# Designing a minibinder for 3'3'-cGAMP-specific phosphodiesterase 3

The target is 3'3'-cGAMP-specific phosphodiesterase 3 from Sphingomonadaceae.

Target sequence: MYQSRHMLFNQKEGTQQARLPDIVDAFSSVLDLSEGQSAGPSIRSSWIAIQLAMARGMKGDPLRDVCCAVLLKELDEYWTGATGVDAPGRRREHPQGSVRENGGESRAGRVVHRRECGSVFAPPSGFSKDVAIALAHLGEHWDGGGLPLGLAGSEIHITARIALLAQIADDVYSTRGREAALAEVRNRAGSWLDPELCVLFEKLSEASGFWEELALDDLPEQFLALLAMMAEEQSV

Starting binder: MSEEEKEFEELEKKGEELYKKGLELIKIIRDMNDPNAKRLTAKFRMQTKMLFTDDPEIKKEAIENLEELIDELKEMAKKKK

Predicted starting complex, target first:
Amino acid sequence: MYQSRHMLFNQKEGTQQARLPDIVDAFSSVLDLSEGQSAGPSIRSSWIAIQLAMARGMKGDPLRDVCCAVLLKELDEYWTGATGVDAPGRRREHPQGSVRENGGESRAGRVVHRRECGSVFAPPSGFSKDVAIALAHLGEHWDGGGLPLGLAGSEIHITARIALLAQIADDVYSTRGREAALAEVRNRAGSWLDPELCVLFEKLSEASGFWEELALDDLPEQFLALLAMMAEEQSV
Amino acid sequence: MSEEEKEFEELEKKGEELYKKGLELIKIIRDMNDPNAKRLTAKFRMQTKMLFTDDPEIKKEAIENLEELIDELKEMAKKKK
Repeated sequence: MYQSRHMLFNQKEGTQQARLPDIVDAFSSVLDLSEGQSAGPSIRSSWIAIQLAMARGMKGDPLRDVCCAVLLKELDEYWTGATGVDAPGRRREHPQGSVRENGGESRAGRVVHRRECGSVFAPPSGFSKDVAIALAHLGEHWDGGGLPLGLAGSEIHITARIALLAQIADDVYSTRGREAALAEVRNRAGSWLDPELCVLFEKLSEASGFWEELALDDLPEQFLALLAMMAEEQSV
Repeated sequence: MSEEEKEFEELEKKGEELYKKGLELIKIIRDMNDPNAKRLTAKFRMQTKMLFTDDPEIKKEAIENLEELIDELKEMAKKKK
């Protein structure tokens, strides 16, 4: 675990920036170590984000940047929860929200706390500028009411806008079901969420099987398989 | 109806047909404990989302990719037998 984190963030002079294959390898290692057998909020949220990006017509490097950003977000949350050690340049989460051992789901509790407090994430060194910017924008809201800069509209990196929508949709879906998730996305369109992405999400959610995919027992395996294919395409 | 609108409707119809065909093939291969079968299934689920684009050139590319993927799914389905 610590070795994987160091390889992702510890760039030598002349070494290429961390790429999707390295991030996928780190994420796969985390899944193996966690022994998690459920899809989990992290996998569902990331799956939604990537599908929304694809439905928007994103491909090539922009699509890989979405994959990198959502995986790095989830890896950072895992590393913080598992070790208590922050990534270089990352602001530490509030201690009361980090680990609670109440019912044994400390990772999920940490994720919920980050959403409520507005995530602040310093860009890691060694990643592409677009990925770093997207990670720095994860707490921004479409109407400018977010953190840390109060950016509005298209000032917010498209990847961060996608990730926020996916996170809210899954959070509500996992607790109150698909109809509540759709209602929440509609309610936040134009405030927290990019209204064009909200329209697209509604169209996507009407597709046969969208919600059933989120409930698949083997979603983690399918997610990793897709990430592996995208990582291989990057090396062309 | 313009020529462009007629072409777009034909693309949507073809995409829906490919999606339905792929779903049937996925049902056949879903229980295979084969990494390639899982990989093709994941690729199919994601590639169908590209069909939601309003850009006709991206939609044409997505359809071509789905046609190739359907051929691969058919080959995988033969292995189950």

All structures and binding outcomes here are computer predictions, not measurements.

## Trial 1: Thr41Ser/Glu61Ala

In the binder, Thr41 on helix 2 rests against target Gln222, and Glu61 on helix 3 forms a salt bridge with target Lys59. The predicted binding outlook for this pair is negative. No reliable pose emerges. Alanine cannot keep the salt bridge, but either mutation could be responsible.

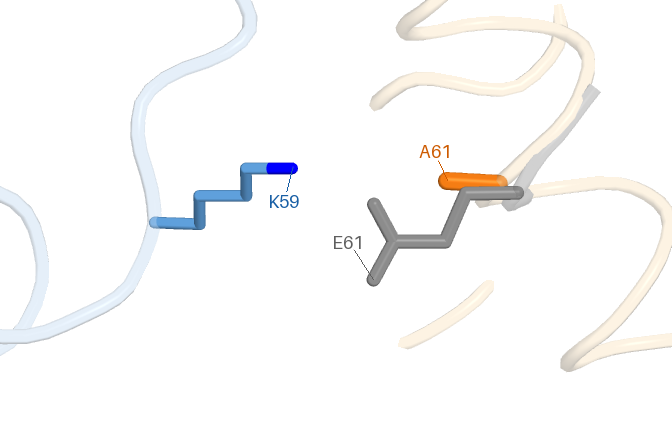
Glu61Ala near target Lys59, overlaid on the parent pose, with the old side chain gray, the new one orange and target residues blue. The close-ups each come from a single predicted structure, whose polar contacts are dashed; the text goes by what most predictions agree on, which may be fewer bonds.

## Trial 2: Tyr19Phe/Lys49Ala

Tyr19, on binder helix 1, hydrogen-bonds to the backbone of target Ser208. Lys49, on helix 2, touches target Leu204, hydrogen-bonds to Gln51 and pairs with Glu213. Together, the mutations are predicted to be detrimental to binding. The pose is uncertain, but both remove polar groups that had partners, which may explain the loss.

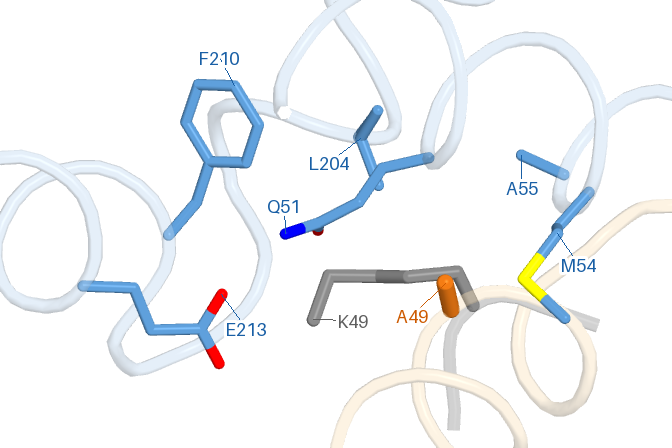
Lys49Ala overlaid on the parent pose, near target Gln51, Leu204 and Glu213.

## Trial 3: Phe52Met/Ile58Phe

Phe52, on binder helix 2, lies against target Ala55, Lys203, Leu204 and Ala207, while Ile58 on helix 3 touches target Gly57. The predicted effect on binding is unfavorable. Without a dependable pose, losing one ring and adding another are equally plausible causes.

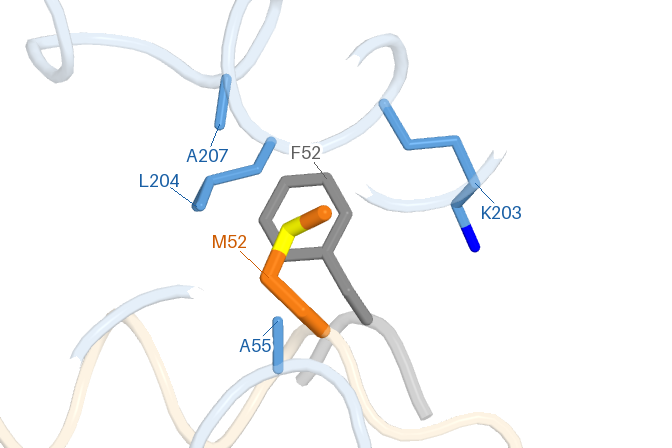
Phe52Met beside target Ala55, Lys203, Leu204 and Ala207.

## Trial 4: Ala42Gly

Ala42, on binder helix 2, sits against target Gln222 and Leu226. Relative to the parent sequence, glycine leaves the modelled interaction about as strong. Its placement is uncertain, though the result suggests the methyl group contributes little here.

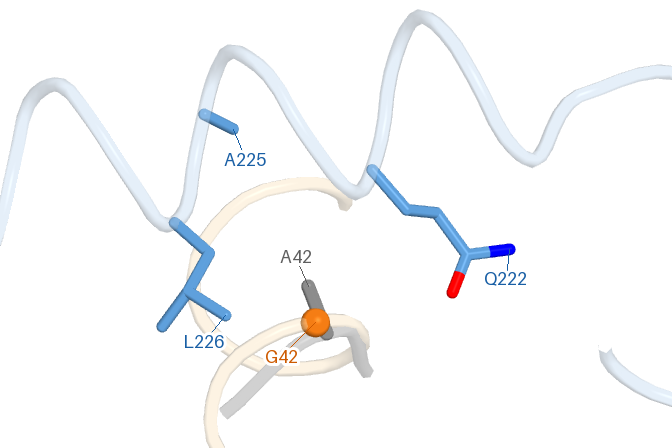
Ala42Gly with target Gln222, Ala225 and Leu226.

## Trial 5: Lys43Arg

The binder's neighboring Lys43 leans on target Met229. The predicted outlook for arginine is neutral. There is no trustworthy pose, but one long, positive side chain may simply substitute for another.

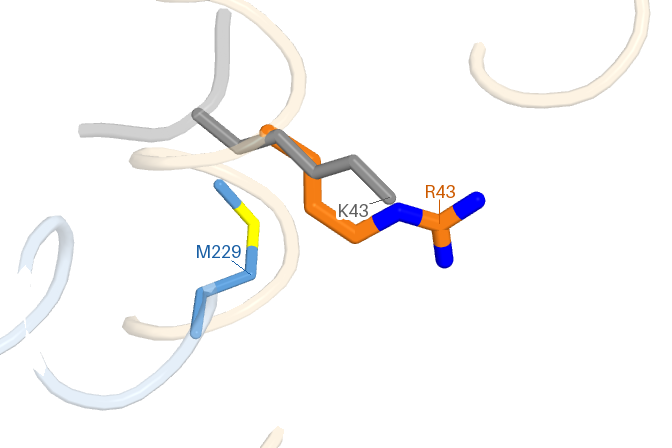
Lys43Arg next to target Met229.

## Trial 6: Arg39Tyr

Arg39, on binder helix 2, touches target Ala225 and Met229 and forms a salt bridge with Glu232. Tyrosine is predicted to benefit binding, and Arg39Tyr enters the parent sequence. Tyr39 keeps only the Met229 contact. Aromatic rings often pack well against methionine, which may outweigh the lost charge pair.

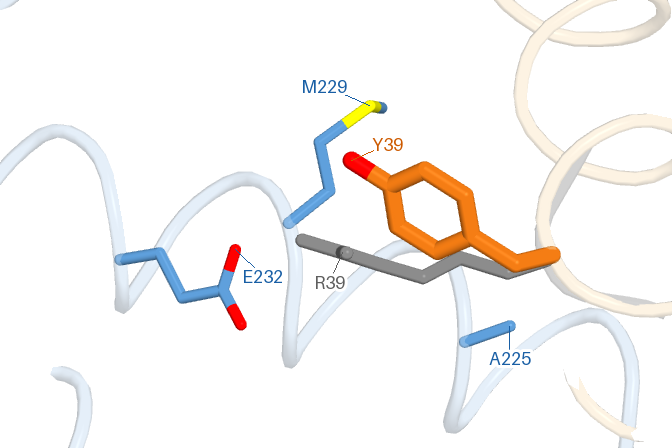
Arg39Tyr with target Ala225, Met229 and Glu232.

## Trial 7: Asp54Glu/Glu61Asp

Asp54, in a binder loop, now only grazes target Lys203, while Glu61 still pairs with target Lys59. The computed effect on binding is negligible, so the parent sequence stays. The longer Glu54 forms a salt bridge with Lys203, the shorter Asp61 hardly reaches Lys59, and binder Met50 gains contact with Lys59. The gains and loss may cancel.

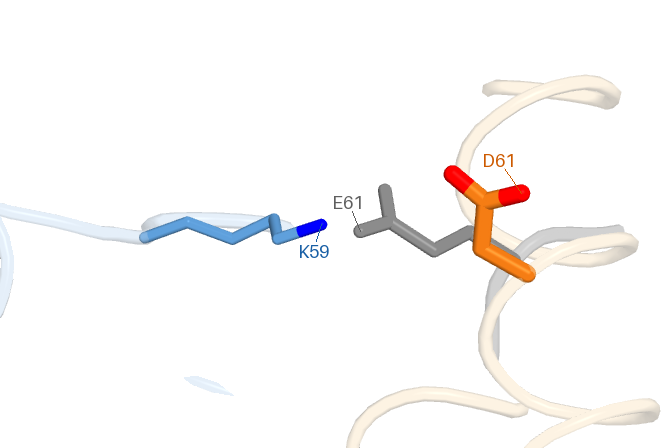
Glu61Asp near target Lys59.

## Trial 8: Arg45Phe/Lys49Met

On binder helix 2, Arg45 lies against target Trp47, and Lys49 against target Gln51 and Leu204. Both form salt bridges with target Glu213. Compared with the parent sequence, the predicted interaction is much weaker. No convincing pose is found. Two hydrophobic replacements would leave Glu213 without either positive partner, a likely cost that cannot be divided between them.

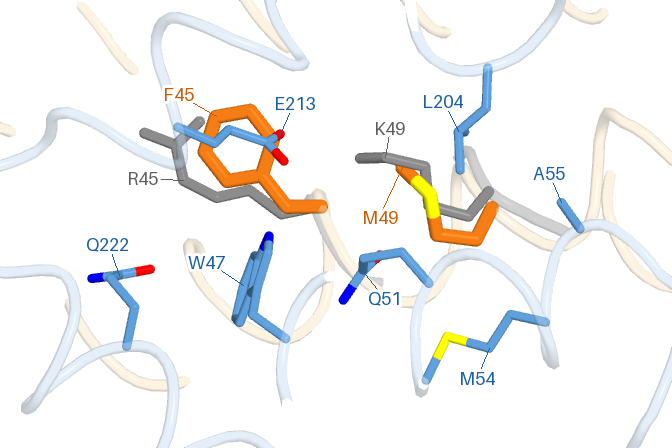
Arg45Phe/Lys49Met overlaid on the parent pose, near target Trp47, Gln51, Leu204 and Glu213.

## Trial 9: Phe52Asp

Binder Phe52 covers target Ala55, Leu204, Ala207 and part of Lys203. The predicted outlook for aspartate is strongly negative. The pose is unresolved, but a short, charged side chain probably suits this largely nonpolar patch poorly, even with a lysine nearby.

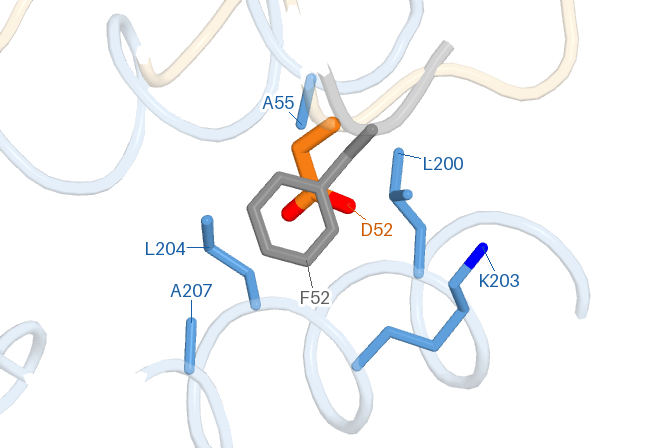
Phe52Asp overlaid on the parent pose, near target Ala55, Lys203, Leu204 and Ala207.

## Trial 10: Glu61Pro

Glu61 links binder helix 3 to target Lys59 through a salt bridge. Proline is predicted to harm binding. Pro61 makes no lasting target contact, and a backbone hydrogen bond between binder Thr53 and target Ala55 disappears. Besides removing the charge, proline may distort the helix and shift the nearby backbone.

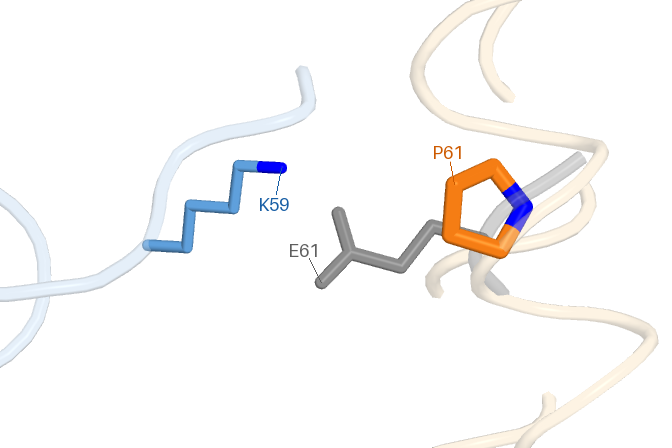
Glu61Pro near target Lys59.

## Trial 11: Tyr39Lys

The binder's Tyr39 rests on target Met229. Lysine has essentially no effect on predicted binding, so tyrosine stays. Lys39 forms a salt bridge with target Glu232. Elsewhere, binder Lys49 gains contact with target Met54, and binder Ala42 loses its packing against target Gln222. Position 39 seems able to use either packing or charge, although these contacts do not explain why arginine fares worse.

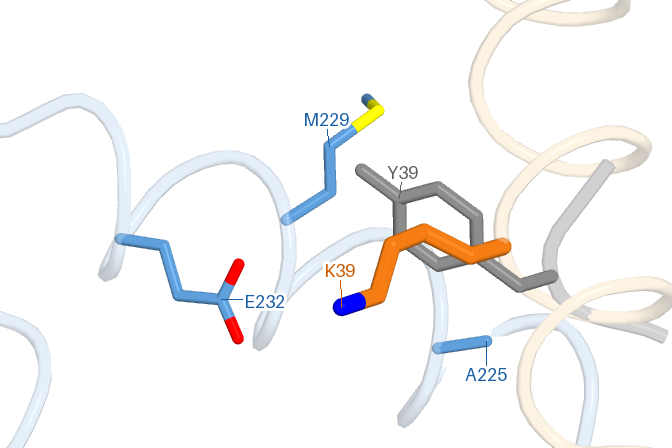
Tyr39Lys with target Ala225, Met229 and Glu232.

## Trial 12: Ala42Ser

Binder Ala42 now both touches target Gln222 and forms a backbone hydrogen bond to it. Serine makes the modelled interaction weaker than that of the parent sequence. No pose is reliable. Since glycine was tolerated earlier, the added hydroxyl may be too bulky or polar for this spot.

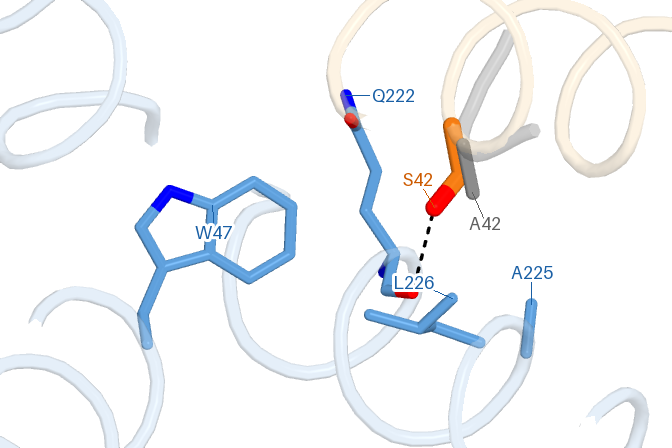
Ala42Ser among target Trp47, Gln222, Ala225 and Leu226.

## Trial 13: Lys49Arg

Binder Lys49 reaches along target Gln51 and Leu204 to pair with Glu213. The predicted outlook for arginine is neutral, and lysine is kept. Arg49 preserves these contacts, hydrogen-bonds to target Gln51 and touches Met54. Binder Ala42 and Met50 also pick up target Leu226 and Lys59, respectively. The extra contacts bring no clear gain, perhaps because lysine already supplies the useful reach and charge.

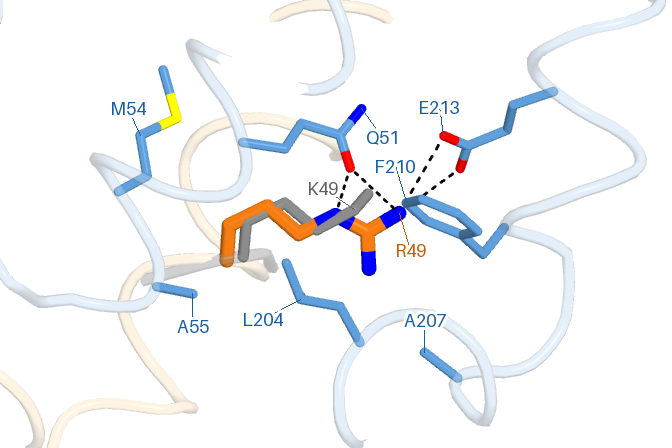
Lys49Arg with target Gln51, Met54, Leu204 and Glu213.

## Trial 14: Lys38Val/Phe52Asp

Lys38, on binder helix 2, only brushes target Asp218, Gln222 and Ala225, while Phe52 occupies the patch around target Leu204. The pair is predicted to be highly detrimental to binding, and yields no dependable pose. Phe52Asp alone causes a large loss, so this says little about Lys38Val.

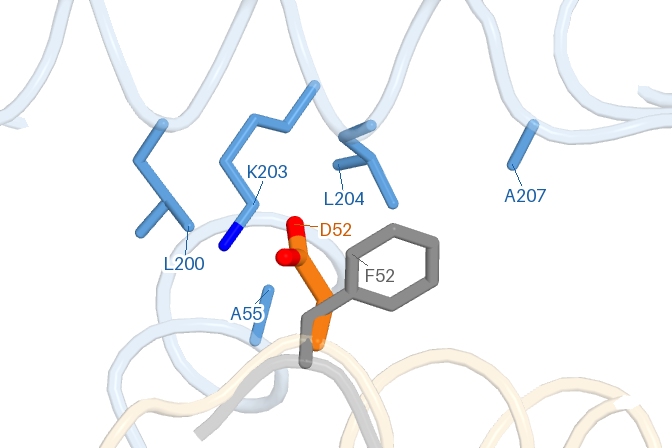
Phe52Asp overlaid on the parent pose, beside target Leu200, Lys203, Leu204 and Ala207.

## Trial 15: Arg30Lys/Met46Leu

Arg30, on binder helix 1, has no persistent target contact. Met46, on helix 2, currently touches target Met54 and Leu226. The predicted effect on binding is favorable, and both mutations join the parent sequence.

Lys30 also stays clear of the target, whereas Leu46 nestles among target Trp47, Ile50, Gln51, Met54 and Leu226. Binder Tyr39 gains target Leu226, and binder Ala42 gains target Trp47. Meanwhile, binder Lys43 loses target Met229, and binder Phe52 and Thr53 lose their contacts with target Ala55. Branched leucine plausibly fits this hydrophobic site better, but neither mutation is tested alone.

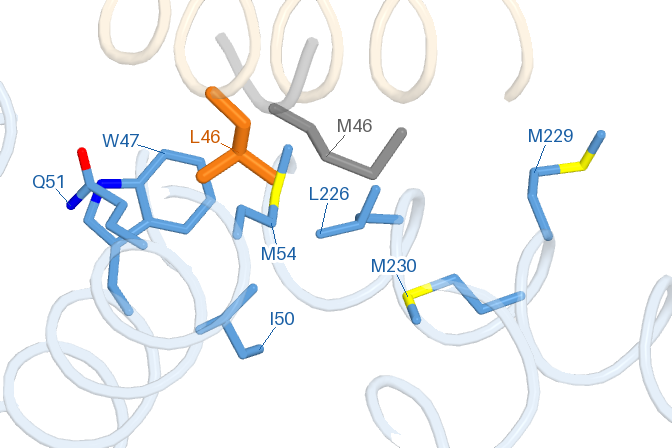
Met46Leu among target Trp47, Ile50, Gln51, Met54 and Leu226.

## Trial 16: Thr41Ser

Binder Thr41 lies against target Gln222. Serine makes the predicted interaction much stronger and is carried into the parent sequence. Ser41 still touches Gln222. Binder Lys38 now packs against that glutamine and forms a salt bridge with target Asp218, while binder Ala42 regains its backbone hydrogen bond to Gln222.

Removing a methyl group may let helix 2 settle closer. This casts suspicion on Glu61Ala in trial 1, although the parent sequence was different then.

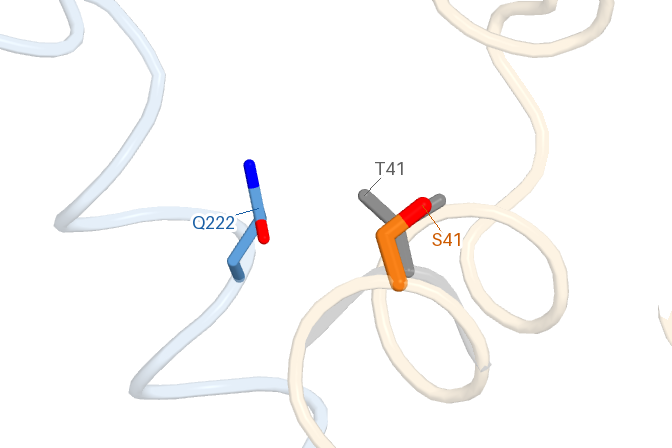
Thr41Ser beside target Gln222.

## Trial 17: Ala42Asn

Binder Ala42 sits against target Trp47 and Gln222, with its backbone hydrogen-bonded to the latter. The predicted outlook for asparagine is strongly negative. No credible pose results. As with serine, a larger polar group probably crowds this close approach.

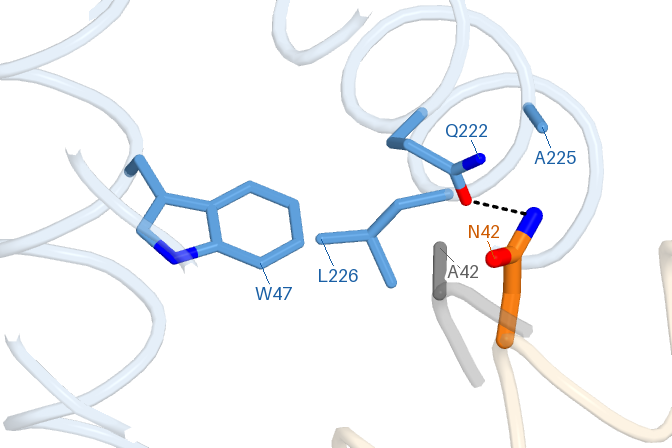
Ala42Asn among target Trp47, Gln222, Ala225 and Leu226.

## What the target asks of a binder

The best design comes from trial 16 and carries Arg30Lys/Arg39Tyr/Thr41Ser/Met46Leu. Its modelled interface is confident, and its predicted binding is much better than that of the starting binder.

Final binder: MSEEEKEFEELEKKGEELYKKGLELIKIIKDMNDPNAKYLSAKFRLQTKMLFTDDPEIKKEAIENLEELIDELKEMAKKKK

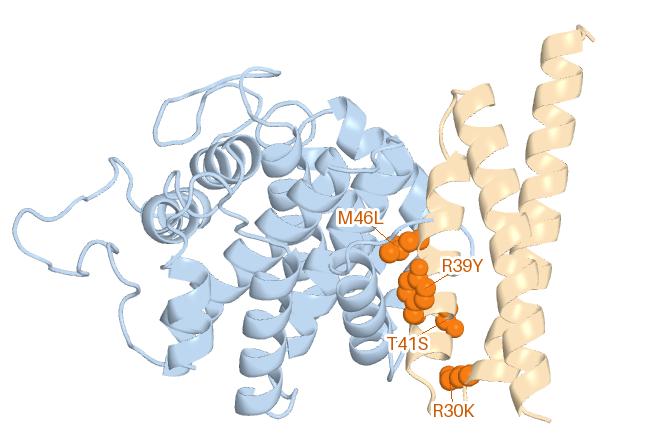
The final complex, with the target pale blue, the binder pale orange and side chains that differ from the start as orange spheres.

Binder helix 2 carries most of the interface. The predictions favor hydrophobic side chains at 46 and 52, with leucine in the site around target Trp47 and Met54, and phenylalanine against target Leu204 and Ala207. Near target Gln222 they favor small residues, namely serine at 41 and alanine at 42, where glycine also appears tolerated. Position 39 accepts tyrosine against target Met229 or lysine toward Glu232.

The predictions also support positive side chains at 45 and 49 facing target Glu213, with lysine or arginine serving at 49. The final model has further salt bridges from binder Lys38 to target Asp218 and Glu221, binder Asp54 to target Lys203, and binder Glu61 to target Lys59. Binder Tyr19 hydrogen-bonds to target Ser208, and binder Met50 covers target Met54 and Gly57. The individual worth of these supporting contacts is less certain.

The predictions argue against aspartate at 52, serine or asparagine at 42, proline at 61, and making both 45 and 49 hydrophobic.